Designing a minibinder for a Polynucleobacter Rap1a domain protein

A phenylalanine, set in a loop just after two prolines, is the landmark of this site, which also takes in neighbouring helices and a second loop. The target is a Rap1a immunity protein domain-containing protein from an unclassified Polynucleobacter.

Target sequence: MKIIHIFSGLLMLLASQAAFSSMTVSNFENKSKTQSVDTYVLGLASGLNAANNALASNESTPLFCFPPFLKLSIANYKEIITLGIKDVSTNKLERQSLDIDPILLKKLIELYPCGYN

Starting binder, 71 residues: QTYDSPREMLDAMLEAEGDYTIDSLKAKYEKEGKGEEADEAVREMRAQGATDREIRYSLIALYILVLLRNQ

Predicted structure:
Amino acid sequence: MKIIHIFSGLLMLLASQAAFSSMTVSNFENKSKTQSVDTYVLGLASGLNAANNALASNESTPLFCFPPFLKLSIANYKEIITLGIKDVSTNKLERQSLDIDPILLKKLIELYPCGYN
Amino acid sequence: QTYDSPREMLDAMLEAEGDYTIDSLKAKYEKEGKGEEADEAVREMRAQGATDREIRYSLIALYILVLLRNQ
């Protein structure tokens, strides 16, 4: 009984660790044409947009501000990530372990600043 | 012709109404192999009530990604 409960608890901890893997620059660049990159980028973009909407709902300044009718595709987000990676480093070895999450956010803020506070 | 930031590039292109018309922007997207995508985006924005300036704003904002990638 105790061994079974310990094993089940350990398995849930292992699964939790796997669920928190973020995408590195190396994974993004090497697997750029895969569905797994597209799915990750869509989830990342959706999460950032949800955070922006929450800020706006609370009358706070959003992190970035799109033109009124602009709708970015997954391909557009991937292009923005690629531009952001170049801003960090043009050397593959220097950038390979960096996470793309803050790279995308920083580049969105640069491209679409909220200029009329 | 140089800009301090992508935002300054966007603002300058938006104010250059003669050079960055909806038709000229569609033609630029056609040269990039994205002509159908641009045509559909314009139709969708018009259906939602976007003004010509708002349409140009979105097309320019997307085209800046092409310009920055080609640097």

All structures and binding outcomes here are computed, not measured. Each variant is made from the working design, the best binder so far, and compared with it. Residues belong to the binder unless marked as the target's.

Variant 1. Problem: With Pro6→Lys, Gln48→Arg and Arg69→Asn, does the binder hold the target as well as before? Solution: No, it is predicted to hold less well. Arg48 in helix 3 adds a hydrogen bond to the backbone of target Phe69, and Asn69 in helix 4 meets target Leu83. However, position 6 in helix 1 loses target Glu110 and Leu65 loses target Leu111, which may outweigh those gains.

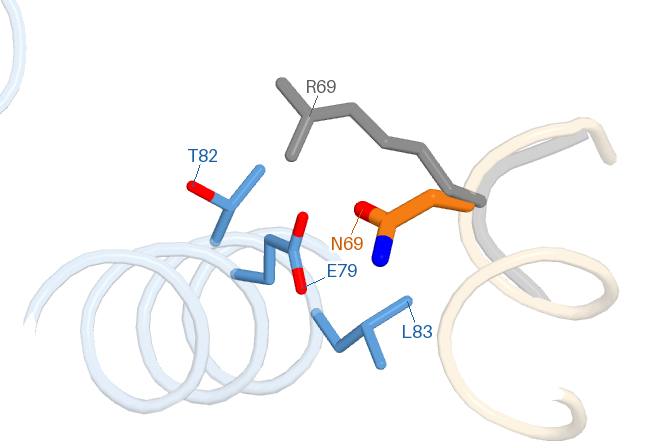
Arg69→Asn, with the old side chain gray, the new one orange, and target Glu79, Thr82 and Leu83 blue. Dashes in these pictures mark polar contacts in a single prediction; the text follows the consensus of the predictions, so the two can differ.

Variant 2. Problem: What do Glu54→Lys, Ser58→Arg and Leu65→Pro do to the interaction? Solution: They are predicted to loosen it greatly. These helix 4 positions previously touch target Phe69, Leu70, Ile80 and Leu111; now no reliable complex emerges. Proline may disrupt the helix, though its effect is not isolated.

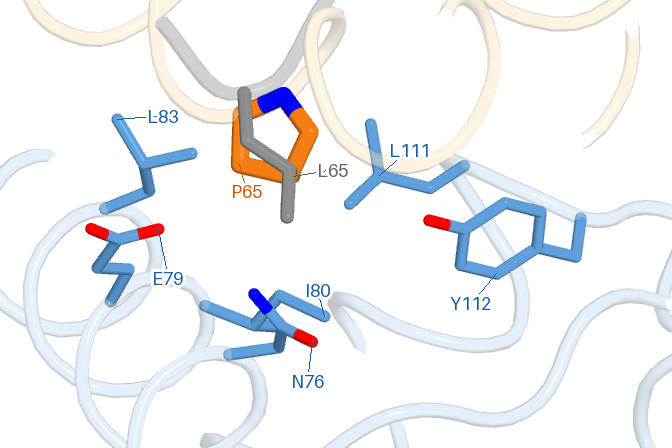
Leu65→Pro near target Ile80, Leu83 and Leu111.

Variant 3. Problem: Which way does binding move with Arg7→Asn, Lys34→Ile and Leu68→Ile? Solution: Sharply downward, in the prediction. Positions 7 and 68 keep their respective target partners, Pro113 and Leu83. Uncharged Ile34 in helix 3 cannot keep the salt bridge to target Glu79, one possible cause.

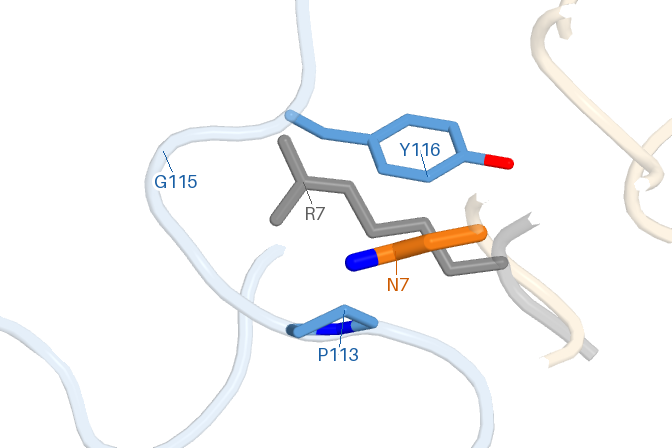
Arg7→Asn beside target Pro113 and Tyr116.

Variant 4. Problem: Is Arg53→Gln harmful or helpful to the complex? Solution: Helpful, as modelled, and this becomes the working design. Neither side chain at this helix 4 position steadily touches the target, so the benefit seems indirect. Elsewhere, Leu10 gains target Pro113 and Tyr116, and Leu14 also reaches that tyrosine.

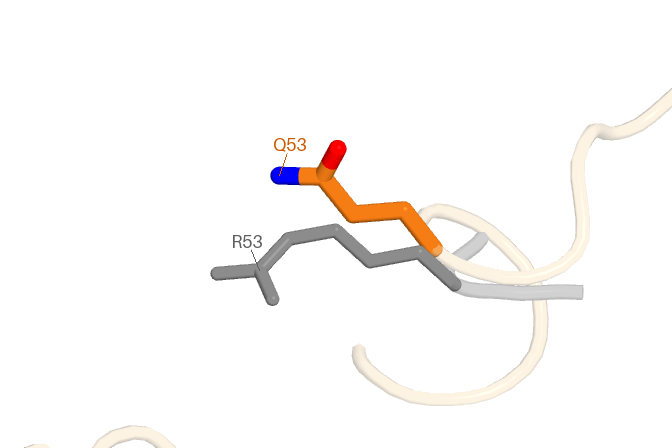
Arg53→Gln, with no target residue close enough to draw.

Variant 5. Problem: What would you anticipate from Met45→Trp, Gln48→Leu and Glu54→Ile? Solution: A steep decline in predicted binding. The original residues, on helices 3 and 4, gather around target Phe69, whereas the variant finds no dependable placement. Hydrophobic character alone apparently does not satisfy that ring.

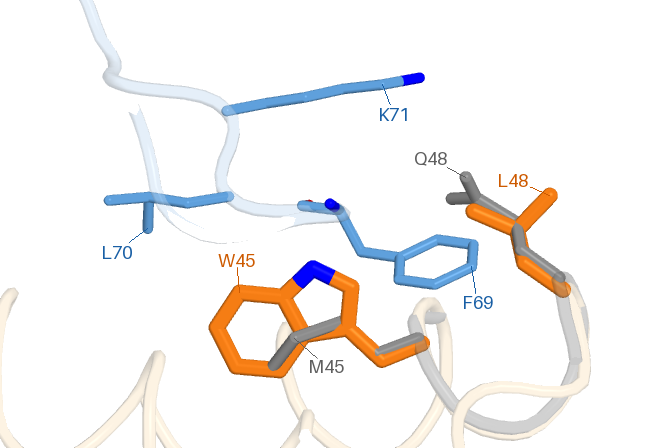
Gln48→Leu and Met45→Trp laid onto the earlier pose, near target Phe69, Leu70 and Lys71.

Variant 6. Problem: Does the binder hold on as well with Met45→Leu, Gln48→Glu and Ala61→Gln? Solution: Yes, about as well by prediction, and the working design stays. Leu45 and Glu48 still touch target Phe69. Gln61 in helix 4 adds a hydrogen bond to the backbone of target Leu111, perhaps offset by contacts that other residues lose with target Pro68 and Phe69.

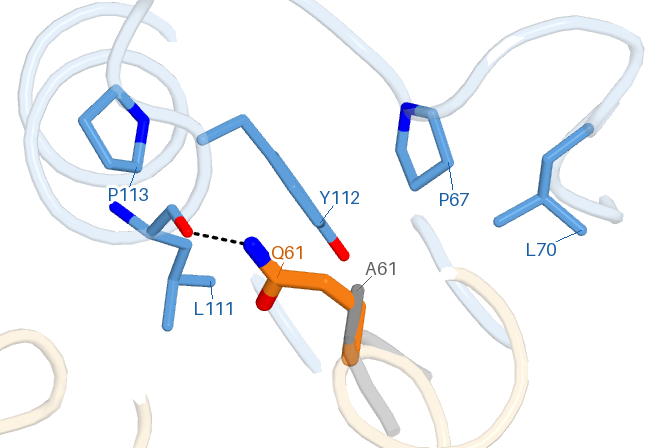
Ala61→Gln among target Pro67, Leu111 and Tyr112.

Variant 7. Problem: What does Pro6→Lys alone do to the interaction? Solution: It loosens the modelled interaction greatly. Lysine keeps proline's target partners, Glu110 and Leu111, and forms a salt bridge with the glutamate. Yet it approaches the like charge of target Lys107, while Leu10 and Asp11 lose target Tyr116, plausibly costing more than the bridge returns.

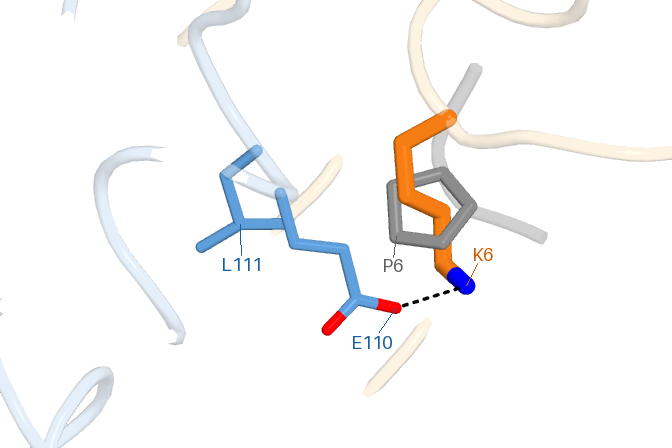
Pro6→Lys beside target Glu110 and Leu111.

Variant 8. Problem: In which direction does Leu68→Val move binding? Solution: Downward, as computed. Valine, late in helix 4, still touches target Leu83, but it is shorter and less suited to helices. It may alter the seating: hydrogen bonds appear elsewhere, while Leu10 and Asp11 let go of target Tyr116.

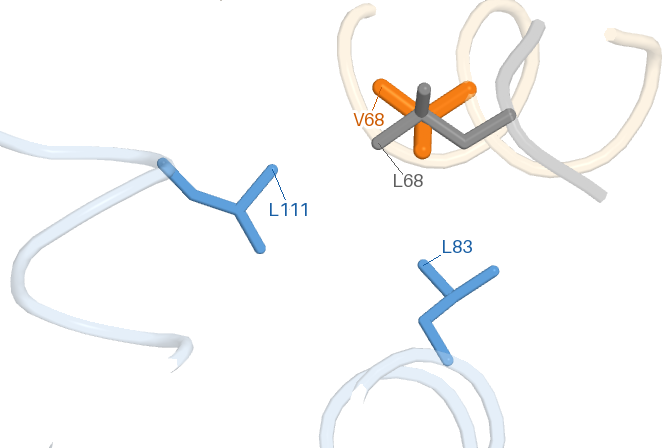
Leu68→Val near target Leu83 and Leu111.

Variant 9. Problem: Do Tyr57→Met, Leu62→Trp and Leu68→Phe help or harm the complex? Solution: They are predicted to harm it severely. The original helix 4 residues rest against target residues including Pro67, Leu70 and Leu83; the variant has no convincing bound arrangement. Losing the tyrosine ring or crowding in larger side chains could be responsible.

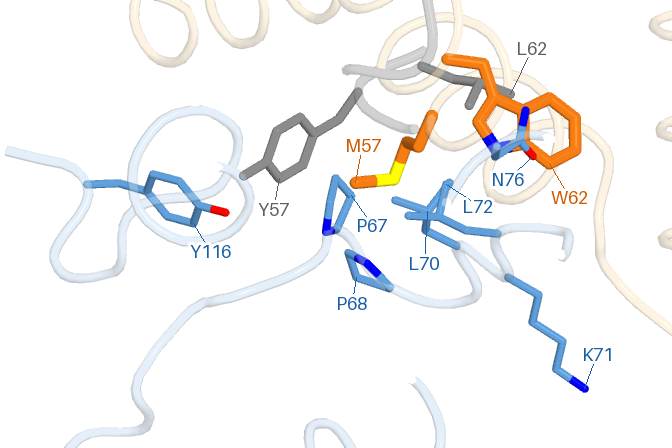
Tyr57→Met and Leu62→Trp near target Pro67, Pro68 and Leu70.

Variant 10. Problem: What outcome would you expect from Glu54→Leu? Solution: A large drop in computed binding. Glu54 lies against target Pro68 and Phe69, but with leucine the binder cannot be placed reliably. This suggests that glutamate's charge or polarity matters even beside nonpolar neighbours.

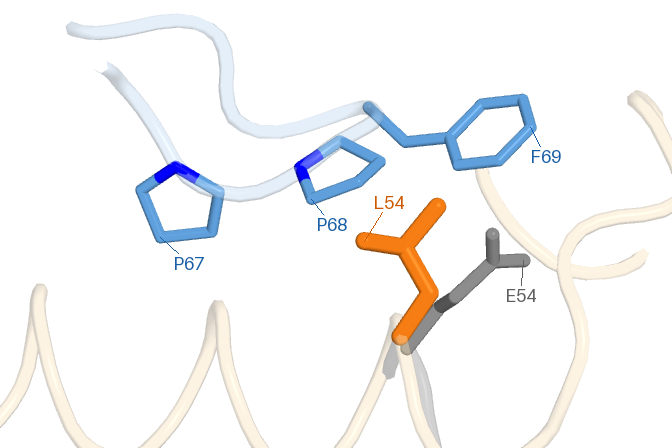
Glu54→Leu laid onto the earlier pose, near target Pro67, Pro68 and Phe69.

Variant 11. Problem: Does the Pro6→Trp variant hold the target as well as before? Solution: No, its predicted hold is far weaker. Tryptophan keeps target Leu111 but loses target Glu110, and Leu65 parts from target Leu111. Since lysine also fares poorly, proline's compact, rigid shape may be what suits this spot.

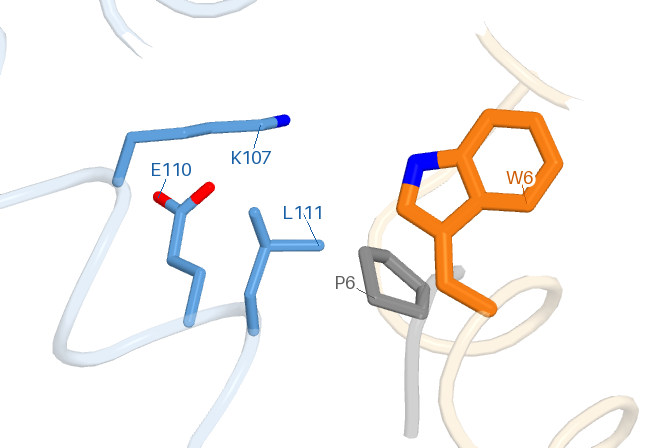
Pro6→Trp near target Lys107, Glu110 and Leu111.

Variant 12. Problem: What do Glu44→Gln, Met45→Leu and Ala61→Asp do to the interaction? Solution: They tighten it in the model, and all three enter the working design. The binder shifts. In helix 3, previously unengaged position 44 hydrogen-bonds to the backbone of target Ile74, and position 45 moves from target Phe69 to target Ser73. Where alanine touches target Pro67 and Tyr112, Asp61 lies against target Leu70 and Leu72 and hydrogen-bonds to target Asn76 and Tyr112. Both can donate to a carboxylate, which may anchor the new pose, although no replacement earns sole credit.

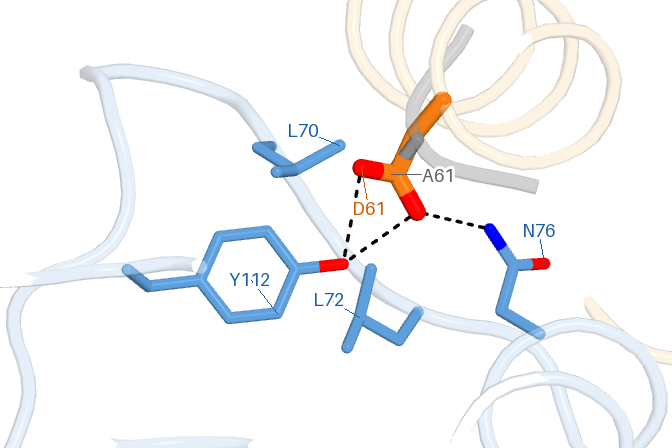
Ala61→Asp, with the old binder laid onto the new pose, among target Leu70, Leu72, Asn76 and Tyr112.

Variant 13. Problem: Which way does binding go with Glu54→Gln, Tyr57→Phe and Val66→Glu? Solution: Far downward, by prediction. Position 54 gives up the salt bridge it now makes with target Lys71, and Phe57 leaves the target's Phe69 loop for target Tyr116. Position 66, also in helix 4, loses target Glu79, possibly through charge repulsion.

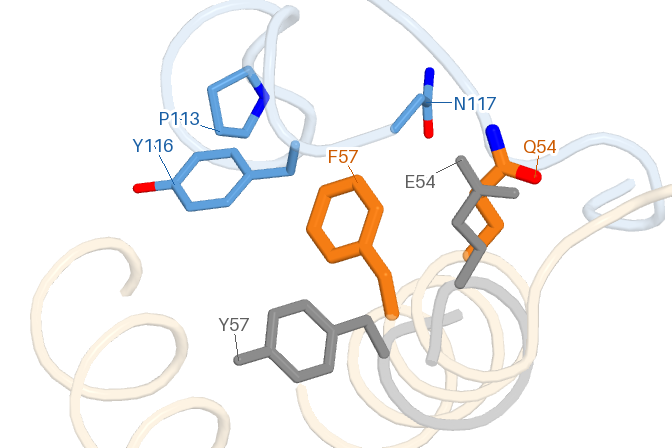
Tyr57→Phe and Glu54→Gln, with the old binder laid onto the new pose, and target Pro113, Tyr116 and Asn117.

Variant 14. Problem: Are Gln53→Phe, Glu54→Asn and Leu65→Asn harmful or helpful? Solution: Very harmful to predicted binding. Position 53 keeps target Phe69, but neutral Asn54 cannot form the salt bridge to target Lys71. Asn65 gives up leucine's fit against target Asn76, Glu79 and Ile80, only grazing target Leu83 and Leu111 as the binder shifts. Either loss could matter.

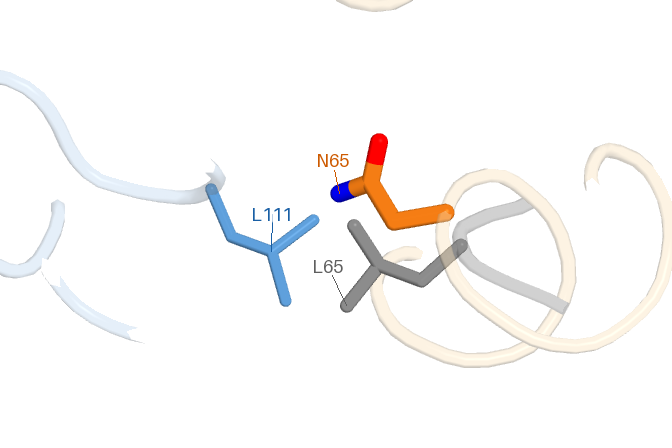
Leu65→Asn, with the old binder laid onto the new pose, near target Leu111.

Variant 15. Problem: What would you anticipate from Tyr57→Trp, Asp61→Ser and Arg69→Ile? Solution: A large decline in modelled binding. Trp57 trades target Phe69 for target Pro67. Ser61 still bonds to target Tyr112 but no longer to target Asn76, and Ile69 forfeits the salt bridge to target Glu79. A thinner polar network is a plausible cause.

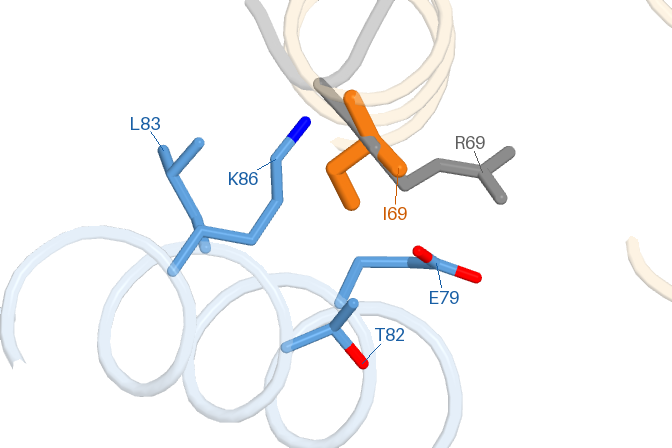
Arg69→Ile beside target Glu79, Thr82, Leu83 and Lys86.

Variant 16. Problem: With Ser58→Asn, Leu62→Ile and Arg69→Ile, does the binder hold on as well? Solution: No, it is expected to hold far less well. The binder shifts, positions 58 and 62 leave target Asn76 for target Leu70, and position 69 again loses its salt bridge. Asn58 bonds to the target loop's backbone, apparently without making up the difference.

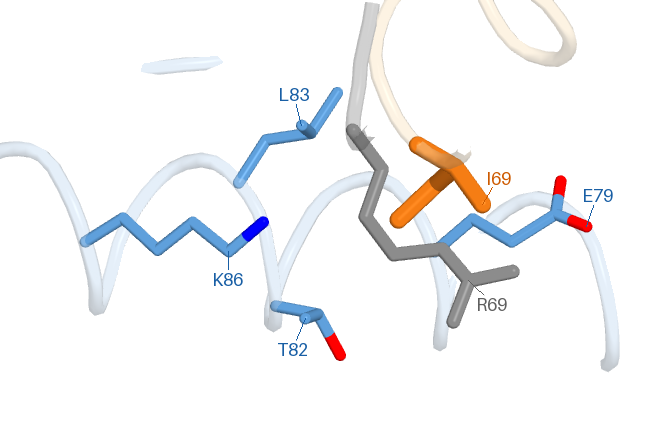
Arg69→Ile with target Glu79, Thr82, Leu83 and Lys86.

Variant 17. Problem: What does Tyr63→Arg do to the interaction? Solution: It greatly loosens the computed interaction. Neither residue at this helix 4 position makes lasting target contact, yet Arg7 loses target Pro113 and Leu10 loses target Tyr112. The contacts do not reveal why.

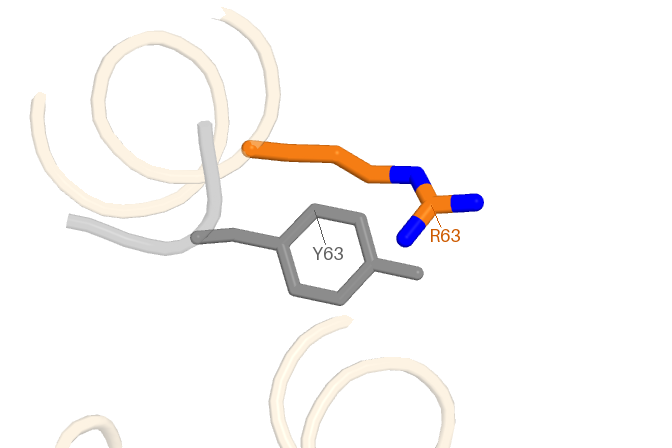
Tyr63→Arg, with no target residue in drawing range.

Variant 18. Problem: Which direction does binding take with Ala50→Ser? Solution: Steeply downward, as predicted. Neither residue, in the loop before helix 4, steadily touches the target. Still, the binder shifts, Pro6 loses target Leu111 and Arg7 loses target Pro67. An altered loop shape is possible, but direct contacts offer no explanation.

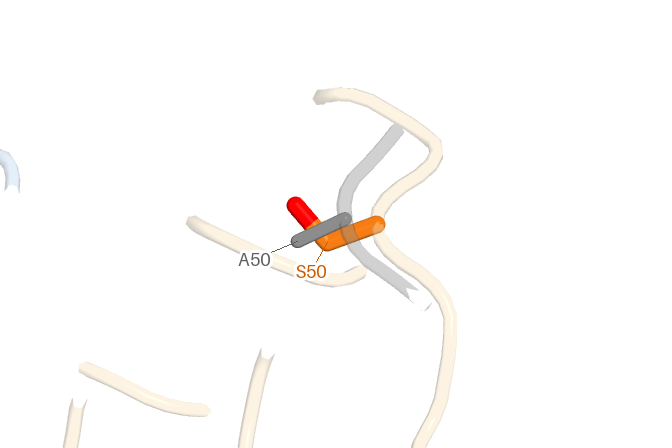
Ala50→Ser, with the old binder laid onto the new pose and no target residue near enough to draw.

The best design is variant 12, which carries Glu44→Gln, Met45→Leu, Arg53→Gln and Ala61→Asp and is predicted to bind far better than the starting binder.

Final sequence: QTYDSPREMLDAMLEAEGDYTIDSLKAKYEKEGKGEEADEAVRQLRAQGATDQEIRYSLIDLYILVLLRNQ

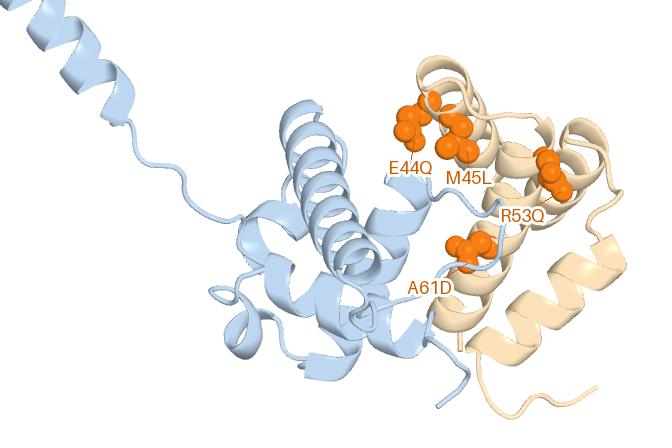
The final complex, with the target pale blue, the binder pale orange, and side chains that differ from the start as orange spheres.

The predictions favor an interface carried by helix 4. Gln53, acidic Glu54 and aromatic Tyr57 surround target Phe69, with Glu54 pairing with target Lys71. Short, polar Ser58 and Asp61 hydrogen-bond to target Asn76, and Asp61 also to target Tyr112. Aliphatic Leu62, Leu65, Val66 and Leu68 follow the target helix, where positively charged Arg69 meets target Glu79. On the flanks, compact Pro6 rests on target Leu111, Leu10 and Leu14 cover target Pro67, and Arg7 and Gln44 hydrogen-bond to the target's backbone.

Many of these preferences rest on contacts or grouped replacements. Single replacements in the earlier pose argue against lysine or tryptophan at position 6, leucine at 54 and valine at 68. In the final pose, the predictions favor Ala50 over serine and Tyr63 over arginine, even though neither position steadily touches the target.